The binder covered a face of a YwqK family antitoxin from Flavobacteriia, built mostly of strands with adjoining loops and a short helical stretch. Aromatic and aliphatic side chains lay along this surface, mixed with polar and charged ones. The binder was a 113-residue nanobody (VHH), numbered here sequentially along its chain rather than by an antibody scheme.

Target sequence, possibly one domain of the protein: MYNYNSIHKALAVGIVLAWVMFHFFTREKNDLKYNNGKPIRTGEVVENLNEGQWVWYHPNGAKNIVGNYHKGKREGVWTIYDSLGQIKMKSNYQNNLLNGEQVYFDQNGKVARTLLYKNDQVVGSH

Starting nanobody: QVQLQESGGGLVQPGGSLRLSCAASGTSYIGYLMGWYRQAPGKERELVASIDFGDDTYYAESVEGRFTISRDNVKNTLYLQMNSLKPEDTAMYYCRDLYTDSWGQGTQVTVSS

No affinity was measured, and all structures and outcomes below are computed predictions.

In the starting model, the nanobody's CDR1 met target Ile65 and Ile80, while CDR2 met His58, Pro59 and Ser83. CDR3 reached target Asp31, Ile40, Arg41, Trp56 and Ile65, and the framework lay along target residues from Asn30 to Asn35.

## Trial 1: Y99I

With the starting design as the baseline, Y99I greatly raised predicted affinity. In CDR3, Tyr99 had rested against target Trp56 and Ile65, whereas Ile99 touched only Trp56. Binder Leu33 now also met Trp56, and binder Tyr32 gained a hydrogen bond to target Tyr93, although the salt bridge from binder Arg45 to target Asp31 was lost. The smaller hydrophobic side chain may have given CDR1 room to settle. Y99I was carried forward.

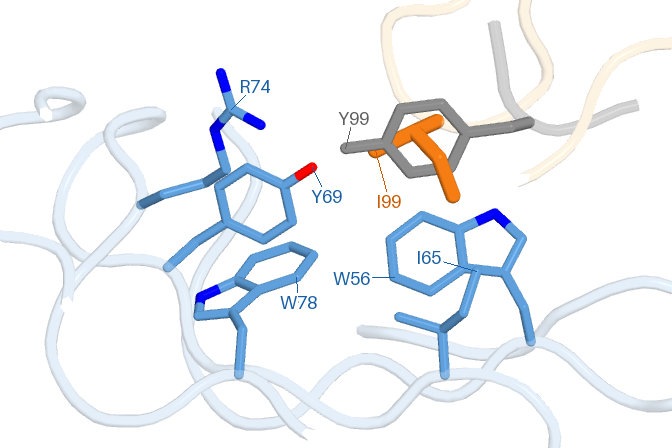
Y99I near target Trp56 and Ile65, with the old side chain gray, the new one orange and target residues blue. Throughout, dashed lines are the polar contacts of just the one model drawn; the text follows the consensus of the predictions, so the two can differ.

## Trial 2: L33F+D52N+G54R

Incorporating L33F+D52N+G54R was predicted to boost affinity. In CDR1, Phe33 kept leucine's contact with target Trp56 and added Ile65. In CDR2, Asp52 had hydrogen-bonded to target His58, whereas Asn52 bonded to Asn64 and the Tyr81 backbone, plausibly helped by an amide that can both donate and accept.

Gly54 had made no lasting contact. Arg54 stretched across target Ile80, Lys88, Met89 and Tyr104 and bonded to the Lys88 backbone, despite lying near that lysine's positive charge. No single mutation could be credited, and all three were carried forward.

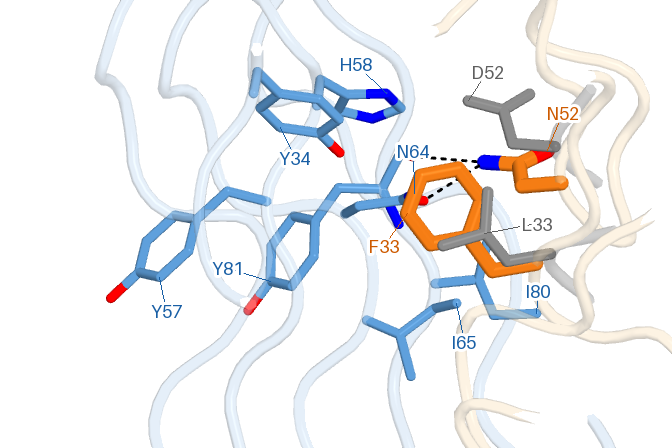
L33F and D52N near target His58, Asn64, Ile65 and Tyr81.

## Trial 3: D56P

The D56P variant was predicted to be less able to bind than the best design so far. In CDR2, Asp56 had touched target His58, Asp82 and Ser83, hydrogen-bonding to both the side chain and backbone of Ser83. Pro56 held no consistent contact, and the nanobody moved on the target. Proline cannot replace those polar interactions and restricts the backbone, either of which could have unsettled the loop. It was not kept.

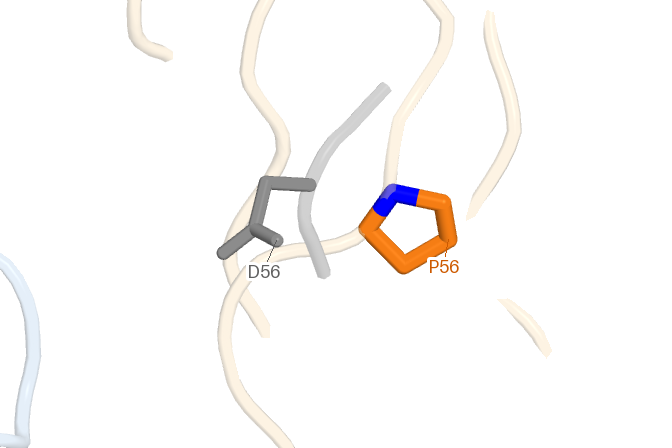
D56P, with the old binder laid onto the new pose and no target residue near enough to draw.

## Trial 4: Y58D

Modelled binding after Y58D deteriorated sharply. Both Tyr58 and Asp58 in CDR2 touched target Pro59, but a small carboxylate probably made a poor substitute for an aromatic face against the proline ring. Elsewhere, binder Arg54 lost its bond to the target Lys88 backbone, and binder Tyr32 left target Trp78. Tyr58 was retained.

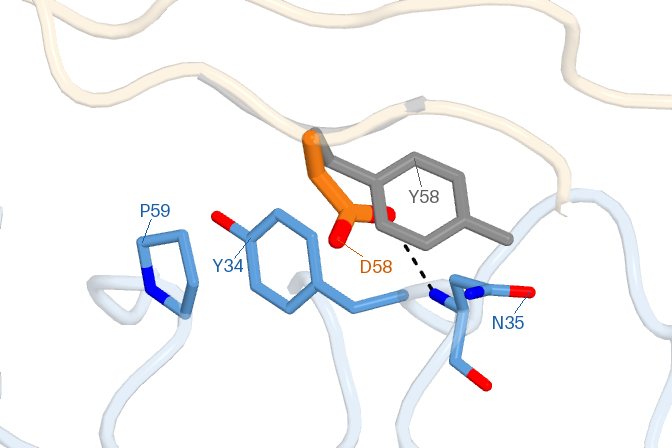
Y58D near target Tyr34, Asn35 and Pro59, with the old binder laid onto the new pose.

## Trial 5: F53I+R54L+I99T

Relative to the best design so far, F53I+R54L+I99T lowered predicted affinity. In CDR2, Phe53 had sat against target Ile80 and Met89, which Ile53 only grazed. Leu54 kept Ile80 and Lys88 and added Asp82, but lacked arginine's reach to Met89 and Tyr104 and its bond to the Lys88 backbone. Thr99 stayed against target Trp56 and added a backbone hydrogen bond to Tyr69. Thinner coverage around Met89 may have mattered, but the three effects could not be separated. The set was dropped.

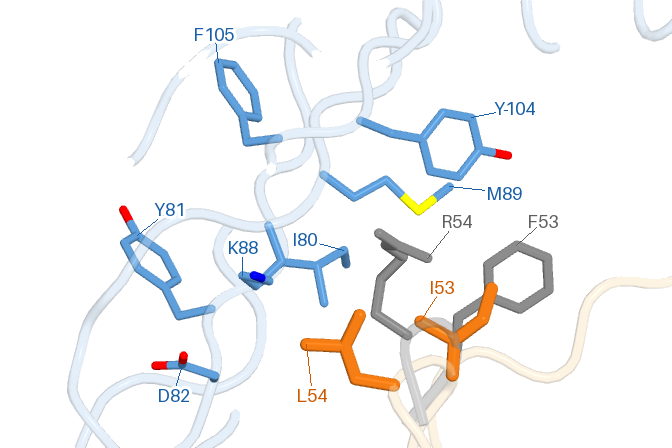
R54L and F53I near target Ile80, Asp82, Lys88, Met89 and Tyr104.

## Trial 6: N52S

Incorporating N52S was expected to reduce affinity. Asn52 had hydrogen-bonded to target Asn64 and the Tyr81 backbone, while Ser52 merely brushed His58 and Asn64. Serine was probably too short to bridge the same partners. Binder Tyr32 also lost its contacts with target Trp78 and Tyr93. Asn52 stayed.

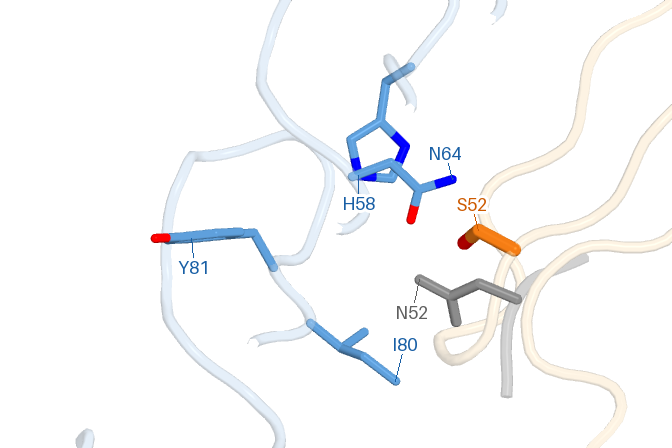
N52S near target His58, Asn64 and Tyr81.

## Trial 7: Y32F

The Y32F variant was predicted to leave the nanobody less able to bind. In CDR1, Tyr32 had lain against target Trp78 and Ile80 and hydrogen-bonded to Tyr93. Phe32 kept the ring contacts and also touched Met89 and Tyr93, but had no hydroxyl for the bond. Binder Asp56 lost its bonds to target Ser83 as well. The added nonpolar contact apparently did not make up for the lost polar anchoring, and Tyr32 was retained.

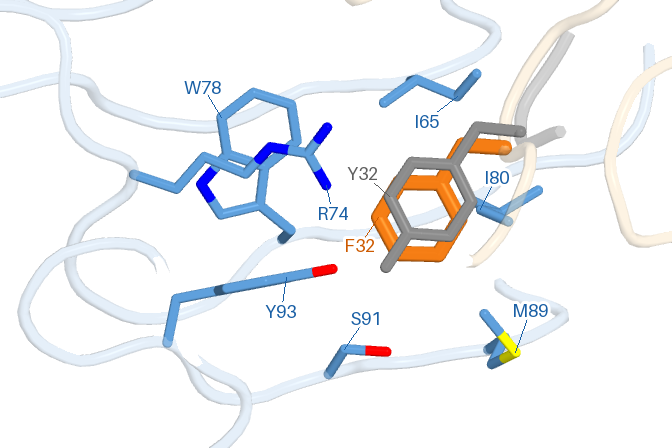
Y32F near target Trp78, Ile80, Met89 and Tyr93.

## Trial 8: R54L

Modelled binding after R54L alone remained comparable to that of the best design so far. Leu54 touched target Ile80, Asp82 and Lys88, giving up arginine's contacts with Met89 and Tyr104 and its bond to the Lys88 backbone. Removing a positive charge from beside Lys88 may have offset those losses in this background. The result also suggested that R54L alone did not account for trial 5. Arg54 stayed in place.

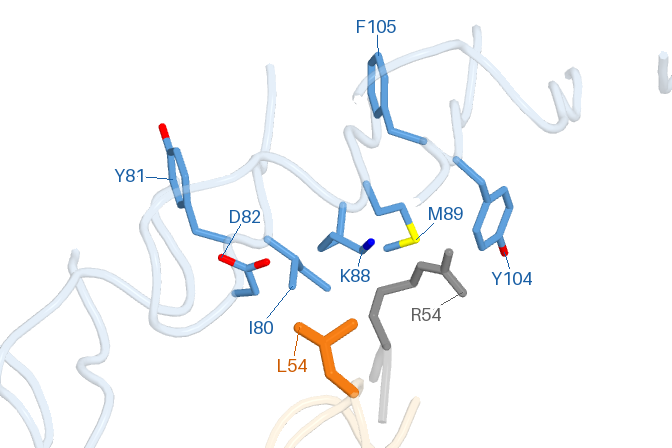
R54L near target Ile80, Asp82, Lys88, Met89 and Tyr104.

## Trial 9: Y32F+L98W+D101T

Against the best design so far, Y32F+L98W+D101T greatly lowered predicted affinity. The variant could not be placed reliably on the target, so its contacts were unknown. Beforehand, binder Tyr32 had bonded to target Tyr93. In CDR3, Leu98 had touched target Ile40 and bonded through its backbone to Trp56, while Asp101 had formed a salt bridge with target Arg41.

Y32F alone had been less damaging, which suggested a further cost from tryptophan's bulk, the removal of the charge, or both. None of the mutations was kept.

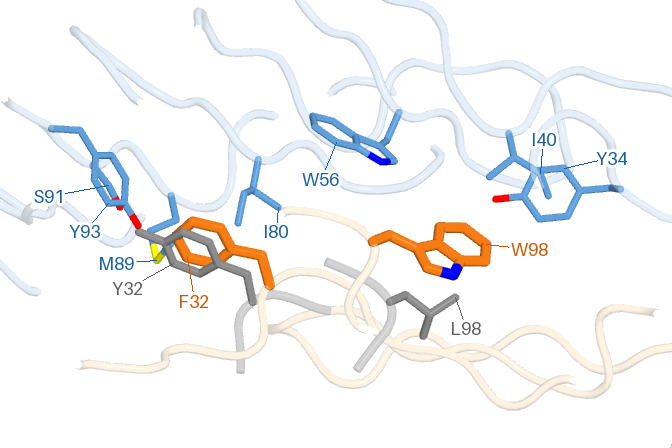
Y32F and L98W near target Ile40, Trp56, Ile80 and Tyr93.

## Trial 10: F33Y

Incorporating F33Y was predicted to boost affinity. Phe33 had rested against target Trp56 and Ile65. Tyr33 kept Ile65 and traded the Trp56 contact for a hydrogen bond to target Tyr34, while binder Arg45 gained a backbone bond to target Asn35. The site seemed to suit a ring that could cover a hydrophobic residue and offer a hydroxyl to a polar neighbor. F33Y was carried forward.

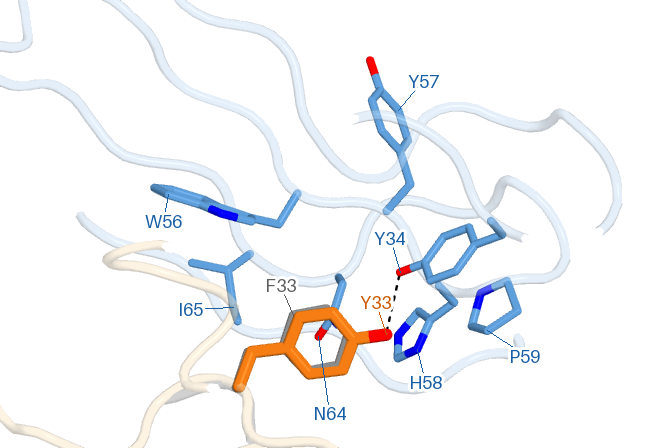
F33Y near target Tyr34, Trp56 and Ile65.

## Trial 11: Y33H

The Y33H variant was predicted to be far less able to bind. No dependable binding arrangement emerged, so the contacts of His33 could not be read. Histidine is shorter than tyrosine and more polar than the leucine or phenylalanine tolerated here earlier. It may have neither reached target Tyr34 nor suited Ile65. Tyr33 was retained.

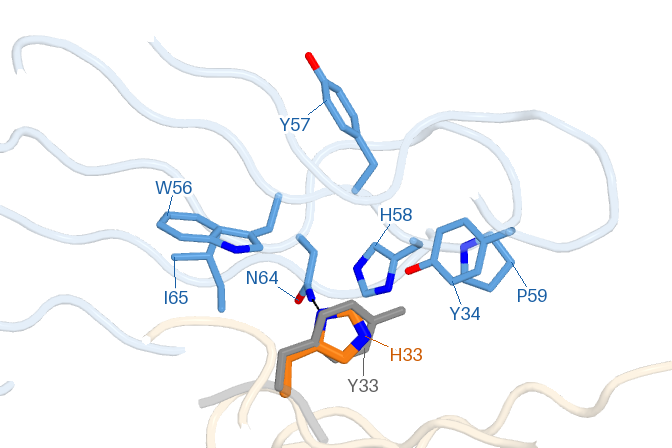
Y33H near target Tyr34, Trp56 and Ile65.

## Trial 12: L98E

Modelled binding after L98E deteriorated sharply, and the nanobody's position on the target became uncertain. In the best design so far, Leu98 bonded to target Trp56 through its backbone, a bond that glutamate could in principle also make, so that contact did not explain the result. Leucine had touched target Ile40 in earlier models, and a charge may have been unwelcome in those hydrophobic surroundings. Leu98 stayed.

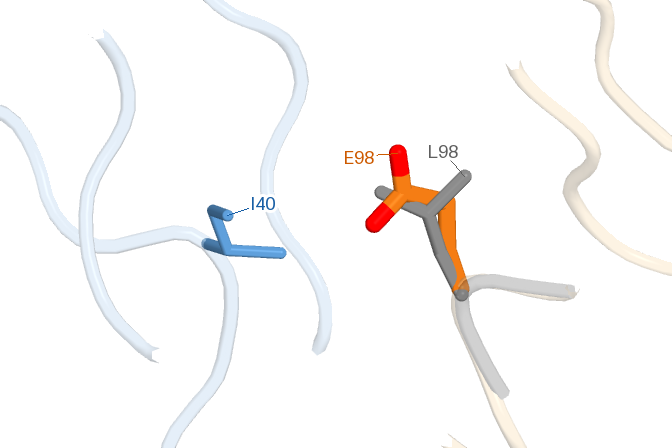
L98E near target Ile40, with the variant laid onto the earlier design's pose.

## Trial 13: F53Y

With the best design so far as the baseline, F53Y left predicted affinity about the same. Tyr53 lay against target Ile80 and Met89 just as Phe53 had. The ring appeared to supply the contact, and the added hydroxyl found no partner. Phe53 was retained.

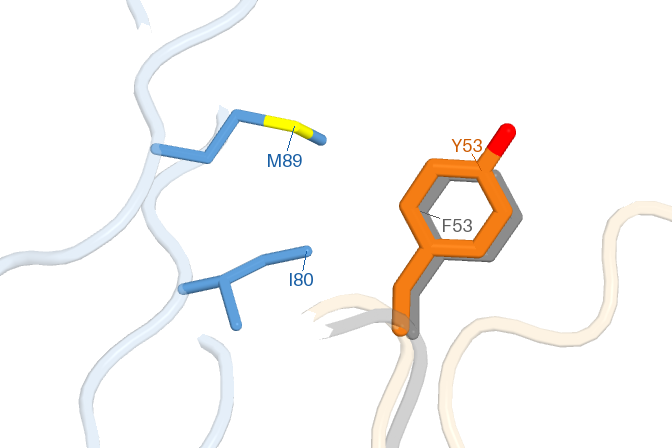
F53Y near target Ile80 and Met89.

## Trial 14: R54L

Incorporating R54L, now alongside Tyr33, was expected to reduce affinity. Leu54 again touched target Ile80, Asp82 and Lys88 and gave up Met89, Tyr104 and the backbone bond. This time the nanobody changed position, binder Tyr33 lost target Ile65, and binder Arg45 lost its bond to target Asn35. Since the same mutation had been about neutral with Phe33, arginine's value may have depended on holding the arrangement that Tyr33 favored. Arg54 was kept.

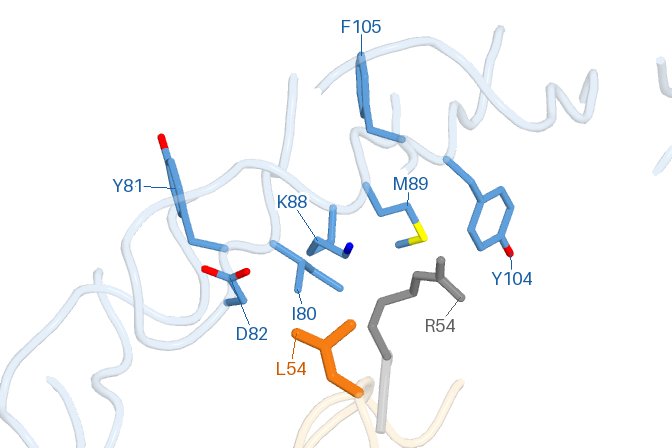
R54L near target Ile80, Lys88, Met89 and Tyr104.

## Trial 15: R96I

The R96I variant was predicted to be less able to bind. At the base of CDR3, Arg96 had lain against target Asp31 and hydrogen-bonded to its backbone. Ile96, shorter and nonpolar, made no sustained contact. The nanobody resettled, with new CDR1 contacts at target Arg74 and Asp120, but framework residues Arg45 and Leu47 lost their backbone bonds to target Asn35. Arg96 probably helped secure this edge of the interface, and it was retained.

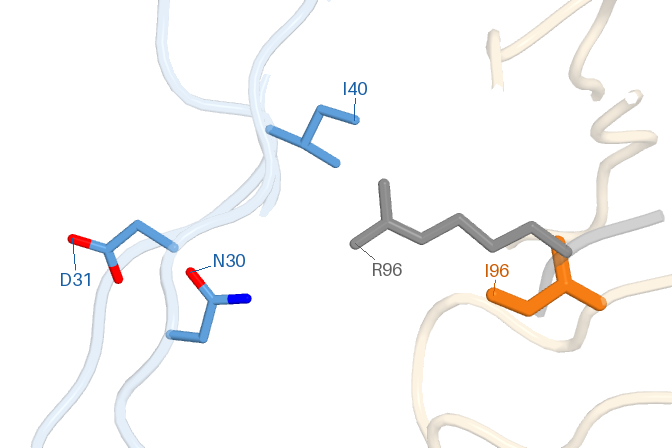
R96I near target Asn30, Asp31 and Ile40.

## Trial 16: R54Y

Modelled binding after R54Y deteriorated sharply. Tyr54 kept target Ile80, Lys88 and the bond to the Lys88 backbone, but did not contact Met89 or Tyr104. Binder Arg45 and Leu47 lost their bonds to target Asn35. Leucine had missed Met89 and Tyr104 at less cost, so those losses did not explain the size of the drop. A broad, rigid ring may have fitted less easily than an aliphatic chain. The mutation was not kept.

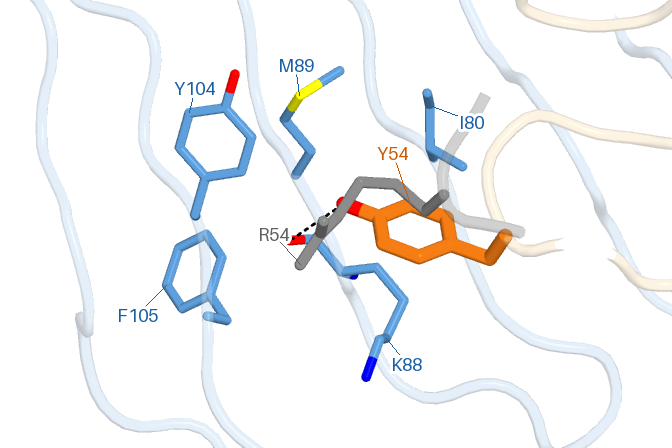
R54Y near target Ile80, Lys88, Met89 and Tyr104.

## The resulting design

The best design overall came from trial 10 and carried L33Y+D52N+G54R+Y99I relative to the start. Its predicted binding was far better than that of the starting nanobody, and its interface was modelled with confidence.

Final nanobody: QVQLQESGGGLVQPGGSLRLSCAASGTSYIGYYMGWYRQAPGKERELVASINFRDDTYYAESVEGRFTISRDNVKNTLYLQMNSLKPEDTAMYYCRDLITDSWGQGTQVTVSS

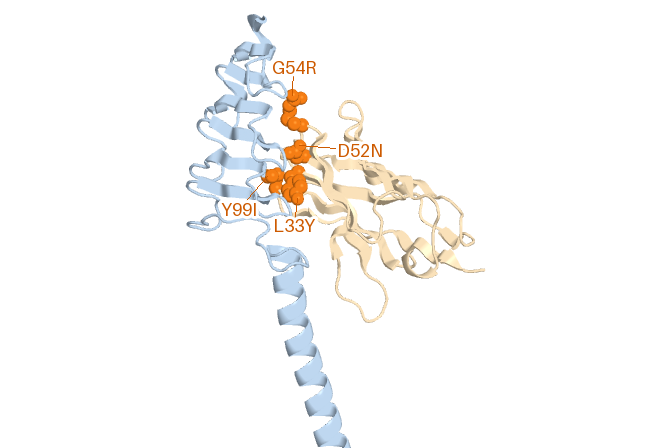
The whole final complex, with the target pale blue, the binder pale orange and side chains that differ from the start as orange spheres.

## What this target wants from a binder

The predictions favored hydrophobic coverage of the target's strands, secured by well-placed hydrogen bonds. In CDR1, they favored tyrosine at both 32 and 33. The first covered target Trp78 and Ile80 and bonded to Tyr93, and the second covered Ile65 and bonded to Tyr34.

In CDR2, they favored Asn52 to bridge target Asn64 and the Tyr81 backbone, and either phenylalanine or tyrosine at 53 over Ile80 and Met89. The long, flexible Arg54 was preferred once Tyr33 was present. Asp56 suited target Ser83, and an aromatic ring at 58 suited Pro59.

In CDR3, they favored Arg96 against target Asp31, leucine at 98, and the compact, hydrophobic Ile99 against Trp56. Asp101 paired with target Arg41, though it was never changed alone. Backbone bonds from framework positions 45 and 47 to target Asn35 completed the interface.

The predictions argued most strongly against histidine at 33, an acidic residue at 58 or 98, tyrosine at 54 or 99, and the combination Y32F+L98W+D101T. They also disfavored phenylalanine at 32, serine at 52, proline at 56 and isoleucine at 96, each of which gave up hydrogen bonding to the target.